# Substitutions in a minibinder against an archaeal sulfatase-modifying factor-like domain

The binder covered a mixed surface on an archaeal sulfatase-modifying factor enzyme-like domain-containing protein. An aspartate and a phenylalanine near the target's N terminus formed one edge. Beyond them lay a hydrophobic patch around another phenylalanine, bordered by a rim of polar side chains and loop backbone.

Target sequence: MPKLTPRFADQFDGIYILCEPGTFTGKGDSENKKEIAEPFFLGEKPVTQVFWQSIMQSNPSKFQQGFESALRPVESISWHDAQMFCEQLNLRGDTHHFGLDGHWRLPTLDEWVYAALSGNETTWHFGDIEKDLDNYGWHAGNSGAQTKQVGMKKPNDWGFFDMHGLVGEWCENQVKESEKCPVKGGSWFTESESTKPFATRWLHSDKKSDGVGLRLVWSPV

Starting binder, 65 residues: MSARARRLRRRLRLAEALARHAEANHGYRVERRRLPVPRPFSVRVRDDGTVVITVGRQRWTLRRR

In silico complex, binder last:
Amino acid sequence: MPKLTPRFADQFDGIYILCEPGTFTGKGDSENKKEIAEPFFLGEKPVTQVFWQSIMQSNPSKFQQGFESALRPVESISWHDAQMFCEQLNLRGDTHHFGLDGHWRLPTLDEWVYAALSGNETTWHFGDIEKDLDNYGWHAGNSGAQTKQVGMKKPNDWGFFDMHGLVGEWCENQVKESEKCPVKGGSWFTESESTKPFATRWLHSDKKSDGVGLRLVWSPV
Amino acid sequence: MSARARRLRRRLRLAEALARHAEANHGYRVERRRLPVPRPFSVRVRDDGTVVITVGRQRWTLRRR
Repeated sequence: MPKLTPRFADQFDGIYILCEPGTFTGKGDSENKKEIAEPFFLGEKPVTQVFWQSIMQSNPSKFQQGFESALRPVESISWHDAQMFCEQLNLRGDTHHFGLDGHWRLPTLDEWVYAALSGNETTWHFGDIEKDLDNYGWHAGNSGAQTKQVGMKKPNDWGFFDMHGLVGEWCENQVKESEKCPVKGGSWFTESESTKPFATRWLHSDKKSDGVGLRLVWSPV
Repeated sequence: MSARARRLRRRLRLAEALARHAEANHGYRVERRRLPVPRPFSVRVRDDGTVVITVGRQRWTLRRR
């Protein structure tokens, strides 16, 4: 009998799902397995405009049409803005879950890829067939040149939505002295190649693209 | 506090955040009313563009002008 993976809700009913330690690799790369040594909780969905605004008291996003835009991903944020959002969450004290103290942060590149593959060793979690991307992501071919409400496509095997397209997602930067920071997942305006789990775009830390937002990690300290 | 009570509190907070977002970004006018009977969480958009949010004993009616 399958059990629901441990998860918790933030103050605004956003869901975070446990990713346990393990290994991952891409298609045909079994000799180069990478390791996730520590557990972490990853946001089920990108951060929404309403969540961002509730914390930061502003909404920088380009795509704000109608009431429903509150549930579109936040975008047009710099890497520094994303870090500041995490800092504000940590200051607000919603950092204790499962009897543990922890903190909010961006995912590392490896954590992001691990979750996006969701235990699969194929090109995408759903296999190798590009056409199937339409079931899981918003990209140049199907987005109508805009963002959409988070969570409208199918989730992957671990329950994560929108890791392929919609908005690229800032990750922690581990490159010494680089002013460029990593972005994962492709976006509403990119082609399928950019949505592959191992594809990484490097943007200046100050860049505010209408195709780039964030997804959160909470991890124990 | 019970799991049900914690979920209600989170949903009340989300509903208020949605109302404030609409007010700040889209020019909605927000009416807040207490209901005599608790209602499940609901967000409904009427044909005239009015948005009604209910959860617990609270209702937000959002009107665009």

Every structure and binding verdict here came from computation, with no experimental measurement behind it.

Initially, Arg10 and Arg11 in the binder's helix formed salt bridges with target Asp13, while binder His21, Asn25 and His26 hydrogen-bonded to the rim. Binder Leu18, Ala22, Tyr28, Val43, Val51 and Leu62 gathered around target Phe67. A script chose the substitutions, and each mutant was made from, and compared with, the best design so far.

## The hydrophobic face of the helix and strands

The mutant p.Leu14Val/p.Ala22Val ranked far lower than the starting design. In the binder's helix, Leu14 had only grazed target Phe12 and Val50, and Ala22 had rested against target Phe67. The mutant could not be placed confidently on the target. Valine branches close to the backbone and suits helices less well than either original residue, a possible cause that could not be assigned to one position.

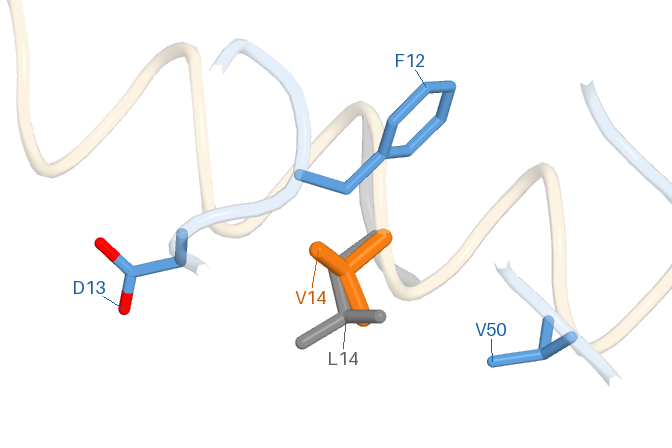
Substitution p.Leu14Val is overlaid on the earlier pose beside target Phe12, Asp13 and Val50, with the old side chain gray, the new one orange and target residues blue. In every panel, a dashed line is a polar contact in that particular model; some don't hold up in repeat predictions, and the text doesn't count them.

With p.Val51Ile, the modelled interaction became much weaker. This position in the binder's third strand touched target Phe67 both before and after, but binder His21 lost its packing against target Val50 and Gln53 and its hydrogen bond to target Asn59. The added bulk may have shifted the helix against the rim.

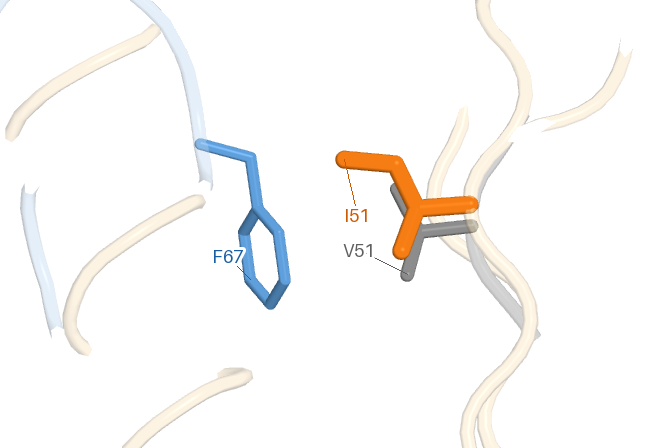
Substitution p.Val51Ile is shown beside target Phe67.

The pair p.Leu18Phe/p.Ala22Val was far inferior by the score. Binder Leu18 had fitted against target Val50, Phe67 and Leu71, with binder Ala22 meeting the same phenylalanine a helical turn later. No reliable binding mode emerged. Enlarging both side chains may have overfilled the space between helix and target.

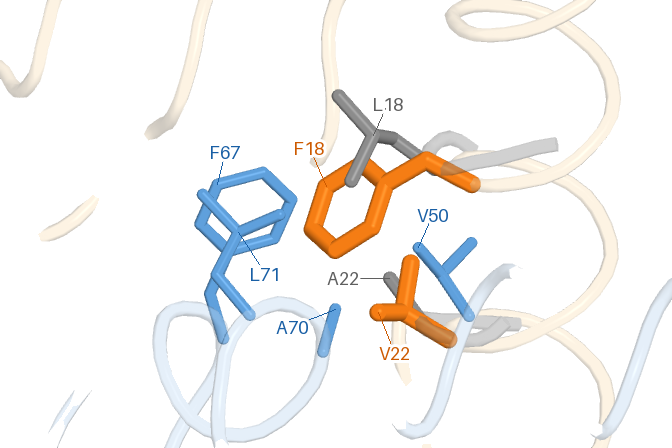
Substitutions p.Leu18Phe/p.Ala22Val are overlaid on the earlier pose with target Val50, Phe67, Ala70 and Leu71.

The substitution p.Tyr28Phe was expected to hurt binding greatly. Tyr28, in the binder's first strand, had lain against target Phe67, and removing just its hydroxyl left the complex uncertain. No hydrogen bond from that group to the target had been seen, so the contacts did not explain the loss.

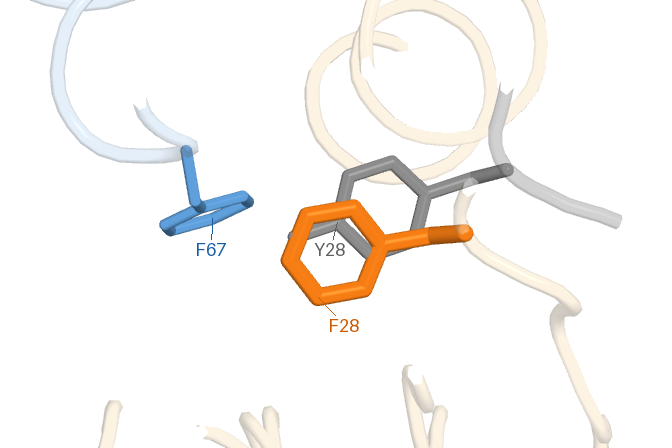
Substitution p.Tyr28Phe appears next to target Phe67.

On its own, p.Leu14Ile ranked far lower. Although binder Leu14 had made only glancing contact with target Phe12 and Val50, its isomer gave no dependable placement. Isoleucine shares valine's β-branching, which suggested that side-chain shape or helix stability mattered more here than direct contact.

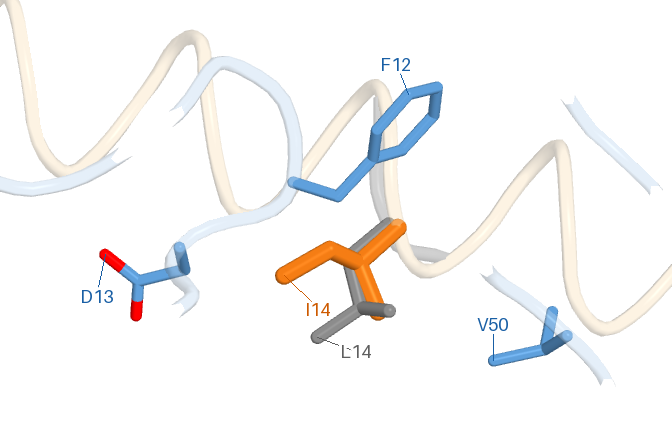
Substitution p.Leu14Ile is superimposed on the earlier pose near target Phe12, Asp13 and Val50.

The mutant p.Val43Asp/p.Val51Lys had a much weaker modelled interaction. The valines, in the binder's second and third strands, had both offered nonpolar surface to target Phe67, and no trustworthy complex was obtained without them. Burying charges beside that ring probably carried a desolvation cost, although the two effects were not separated.

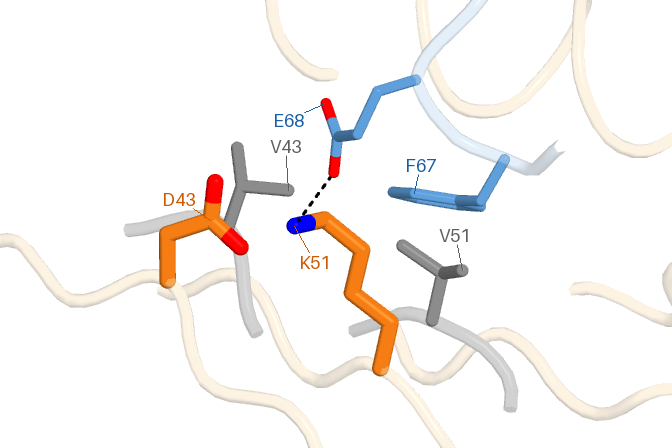
Substitutions p.Val43Asp/p.Val51Lys are drawn with target Phe67 and Glu68.

## The helix at the target's N-terminal edge

By the score, p.Arg13Ser/p.Val51Ala was far inferior to the starting design. Binder Arg13 had hydrogen-bonded to the backbone of target Gln11 and leaned on target Gln11 and Phe12, whereas serine kept only the Phe12 contact. Binder Ala51 still reached target Phe67. Elsewhere, binder Leu14 settled against target Phe12, but binder Leu18 left target Phe67 and binder His21 stopped packing against target Val50 and Gln53. The smaller side chains together appeared to reseat the helix.

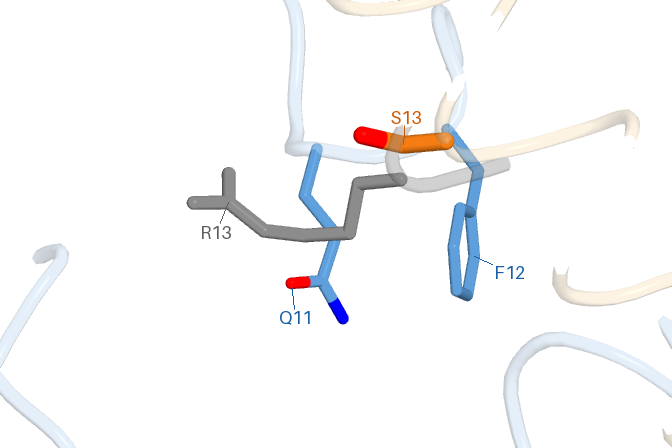
Substitution p.Arg13Ser is shown with target Gln11 and Phe12.

The substitution p.Arg13Asn ranked higher and gave the new best design so far. Binder Asn13 retained the hydrogen bond to the backbone of target Gln11 and the contact with target Phe12, giving up only the packing against Gln11. A short amide may have supplied the same bond with less loss of flexibility than a long arginine.

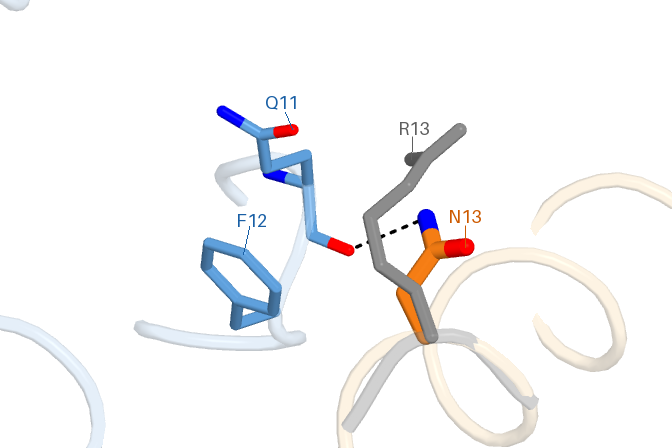
Substitution p.Arg13Asn appears alongside target Gln11 and Phe12.

Made from that design, p.Asn13Gln/p.Ala17His was expected to hurt severely. Binder Asn13 and Ala17 had both touched target Phe12, and the mutant's position could not be established. Glutamine may have carried its amide past the backbone of target Gln11, or histidine may have been too large for the space alanine occupied.

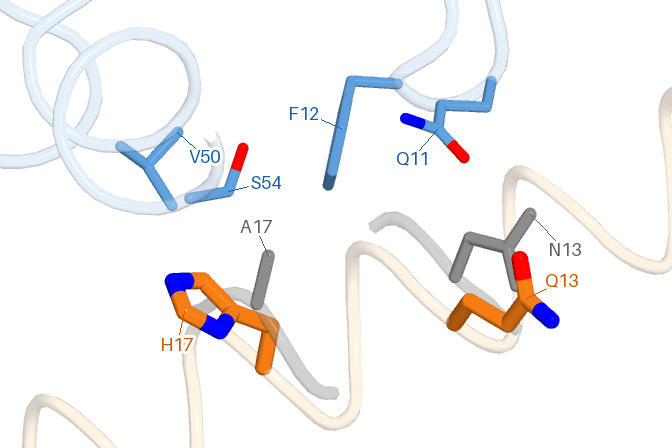
Substitutions p.Asn13Gln/p.Ala17His are drawn with target Gln11, Phe12, Val50 and Ser54.

## The polar rim and the adjoining hydrophobic patch

Introducing p.Asn25Leu/p.His26Tyr made the modelled interaction much weaker. At the end of the binder's helix, Leu25 touched target Asn59 but could not replace asparagine's hydrogen bond to target Gln53. In the following binder loop, Tyr26 kept histidine's bond to target Ser69, bonded to the backbone of target Gln64 instead of Gly66, and added contact with target Gln65. Binder His21 lost its packing against target Gln53. The losses around that glutamine may have outweighed the broader loop contact.

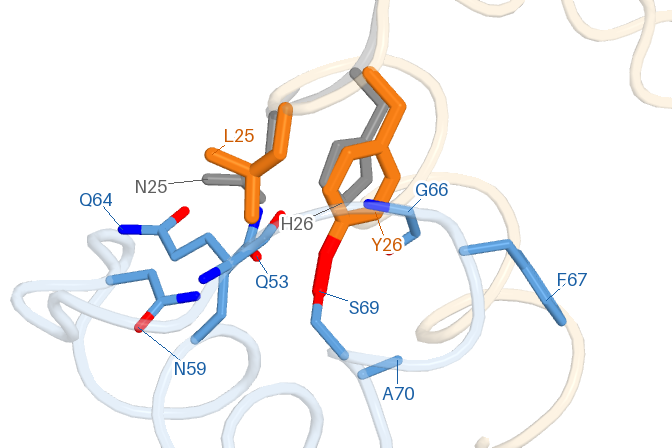
Substitutions p.Asn25Leu/p.His26Tyr are shown among target residues including Gln53, Asn59, Gln64, Gly66 and Ser69.

The single substitution p.Leu18Phe ranked far below the best design so far. Binder Leu18 had nestled among target Val50, Phe67 and Leu71, and with phenylalanine no credible complex was predicted. This substitution was thus unfavorable even without p.Ala22Val, probably because a rigid ring did not fit the space that held leucine.

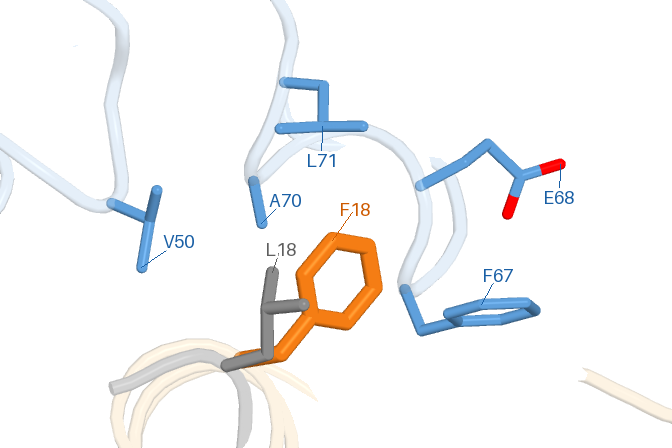
Substitution p.Leu18Phe is shown with target Val50, Phe67, Glu68, Ala70 and Leu71.

The combination p.Asn13Arg/p.Tyr28Leu proved far inferior by the score. Binder Asn13 had bonded to the backbone of target Gln11, while binder Tyr28 only brushed target Phe67 in this background. The mutant had no well-defined placement. Because it amounted to the starting design with leucine at position 28, the result implicated the missing tyrosine in addition to the reversal of the earlier gain.

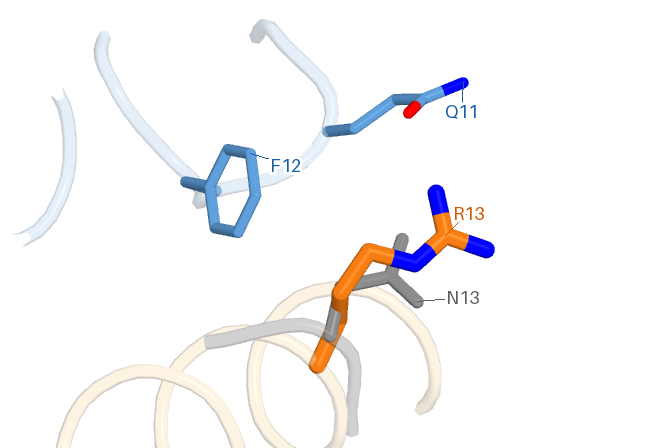
Substitution p.Asn13Arg is drawn beside target Gln11 and Phe12.

With p.His21Tyr/p.His26Gln, the modelled interaction grew stronger, and both substitutions were carried forward. In the binder's helix, His21 had hydrogen-bonded to target Gln53. Tyr21 instead bonded to target Gln49, Asn59 and Ser69 while still lying against target Val50, Gln53 and Ala70. Binder Gln26 gave up histidine's bond to target Ser69 but engaged the backbone of target Gln64 as well as Gly66. A ring tipped with a hydroxyl plausibly suited this partly polar site, and a flexible amide the target loop, although neither was tested alone.

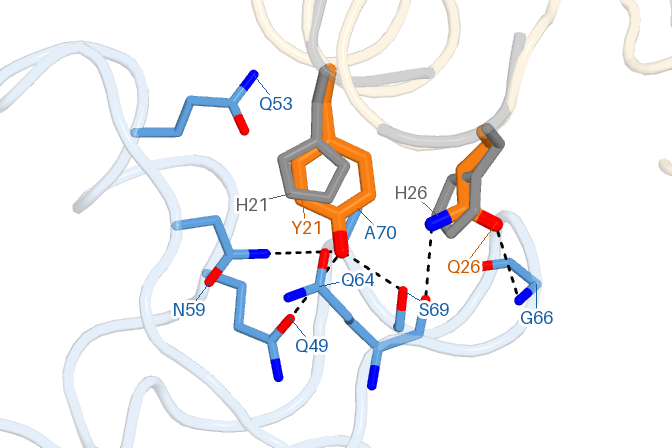
Substitutions p.His21Tyr/p.His26Gln appear with target Gln49, Gln53, Asn59, Gln64, Gly66, Ser69 and Ala70.

In this new background, p.Tyr28Ile was expected to hurt. Binder Tyr28 had rested on target Phe67, whereas isoleucine made no lasting target contact, and binder Val43 also lost touch with that ring. Along with the phenylalanine and leucine mutants, this suggested that tyrosine helped organize the binder's strands in a way that hydrophobicity alone did not.

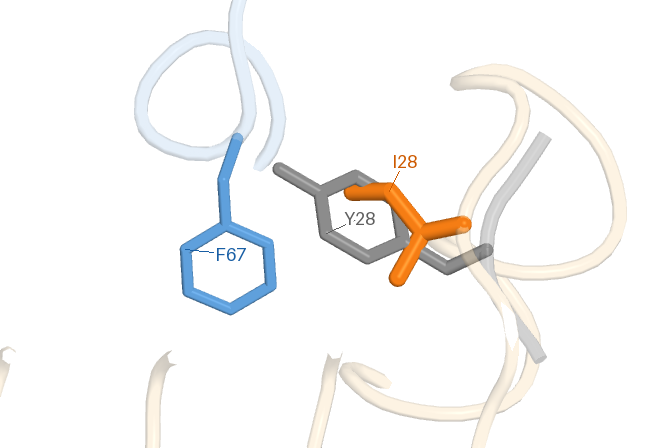
Substitution p.Tyr28Ile is shown near target Phe67.

The mutant p.Arg20Gln ranked about level with the best design so far and was not kept. At this position in the binder's helix, arginine and glutamine alike only skimmed target Gln53, so the positive charge seemed to contribute little.

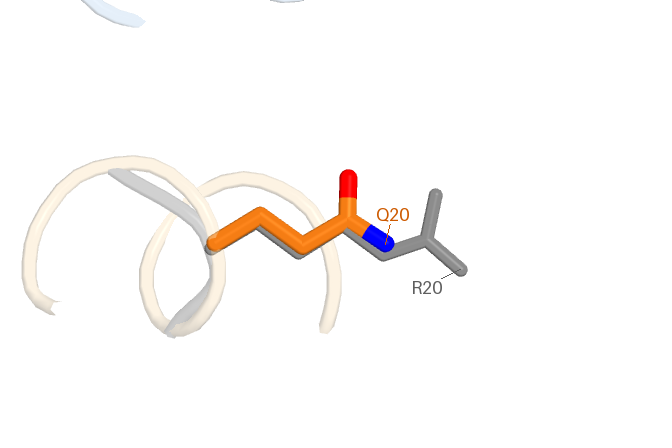
Substitution p.Arg20Gln is shown with no target residue near enough to be drawn.

The pair p.Tyr21Met/p.Gln26Ile weakened the modelled interaction. Binder Met21 covered much the same surface as tyrosine but lacked its hydrogen bonds to target Gln49, Asn59 and Ser69. Binder Ile26 still touched target Gly66 but made no bonds to the loop backbone. New contacts from binder Leu18 to target Leu71 and from binder Ile53 to target Phe67 did not compensate, suggesting that the rim needed polar partners as well as coverage.

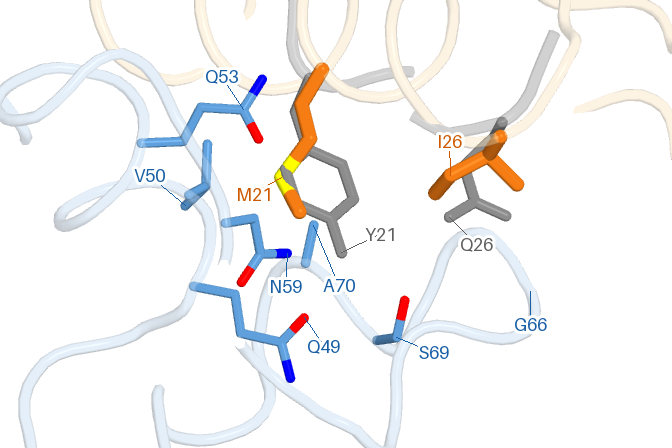
Substitutions p.Tyr21Met/p.Gln26Ile are drawn with target Gln49, Val50, Gln53, Asn59, Gly66, Ser69 and Ala70.

## The interface as a whole

The best design overall carried p.Arg13Asn/p.His21Tyr/p.His26Gln. It ranked far higher than the starting design, and its interface was predicted with confidence.

Final binder: MSARARRLRRRLNLAEALARYAEANQGYRVERRRLPVPRPFSVRVRDDGTVVITVGRQRWTLRRR

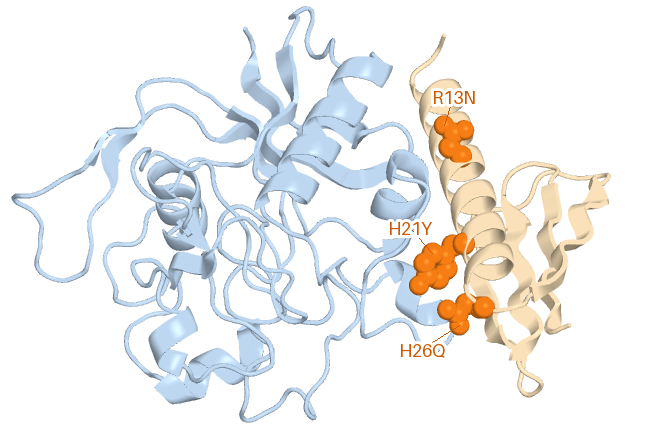
The whole final complex is shown with the target pale blue, the binder pale orange and side chains that differ from the start as orange spheres.

At the target's N-terminal edge, the predictions favored a short amide at binder position 13, bonded to the backbone of target Gln11, with a small Ala17 retained against target Phe12. Binder Arg10 and Arg11 still paired with target Asp13 but were never varied. At the rim, the favored binder combination was Tyr21, Asn25 and Gln26: an aromatic ring able to hydrogen-bond, followed by amides for the target's polar side chains and loop backbone.

Around target Phe67, the predictions favored the original close fit of binder Leu18, Ala22, Tyr28, Val43 and Val51, alongside the untested Leu62. They argued against extra bulk at binder positions 18 and 51, β-branching at 14 and replacement of Tyr28. On the less direct evidence of paired substitutions, they also disfavored charges facing target Phe67 and nonpolar side chains in place of the hydrogen-bonding groups at the rim.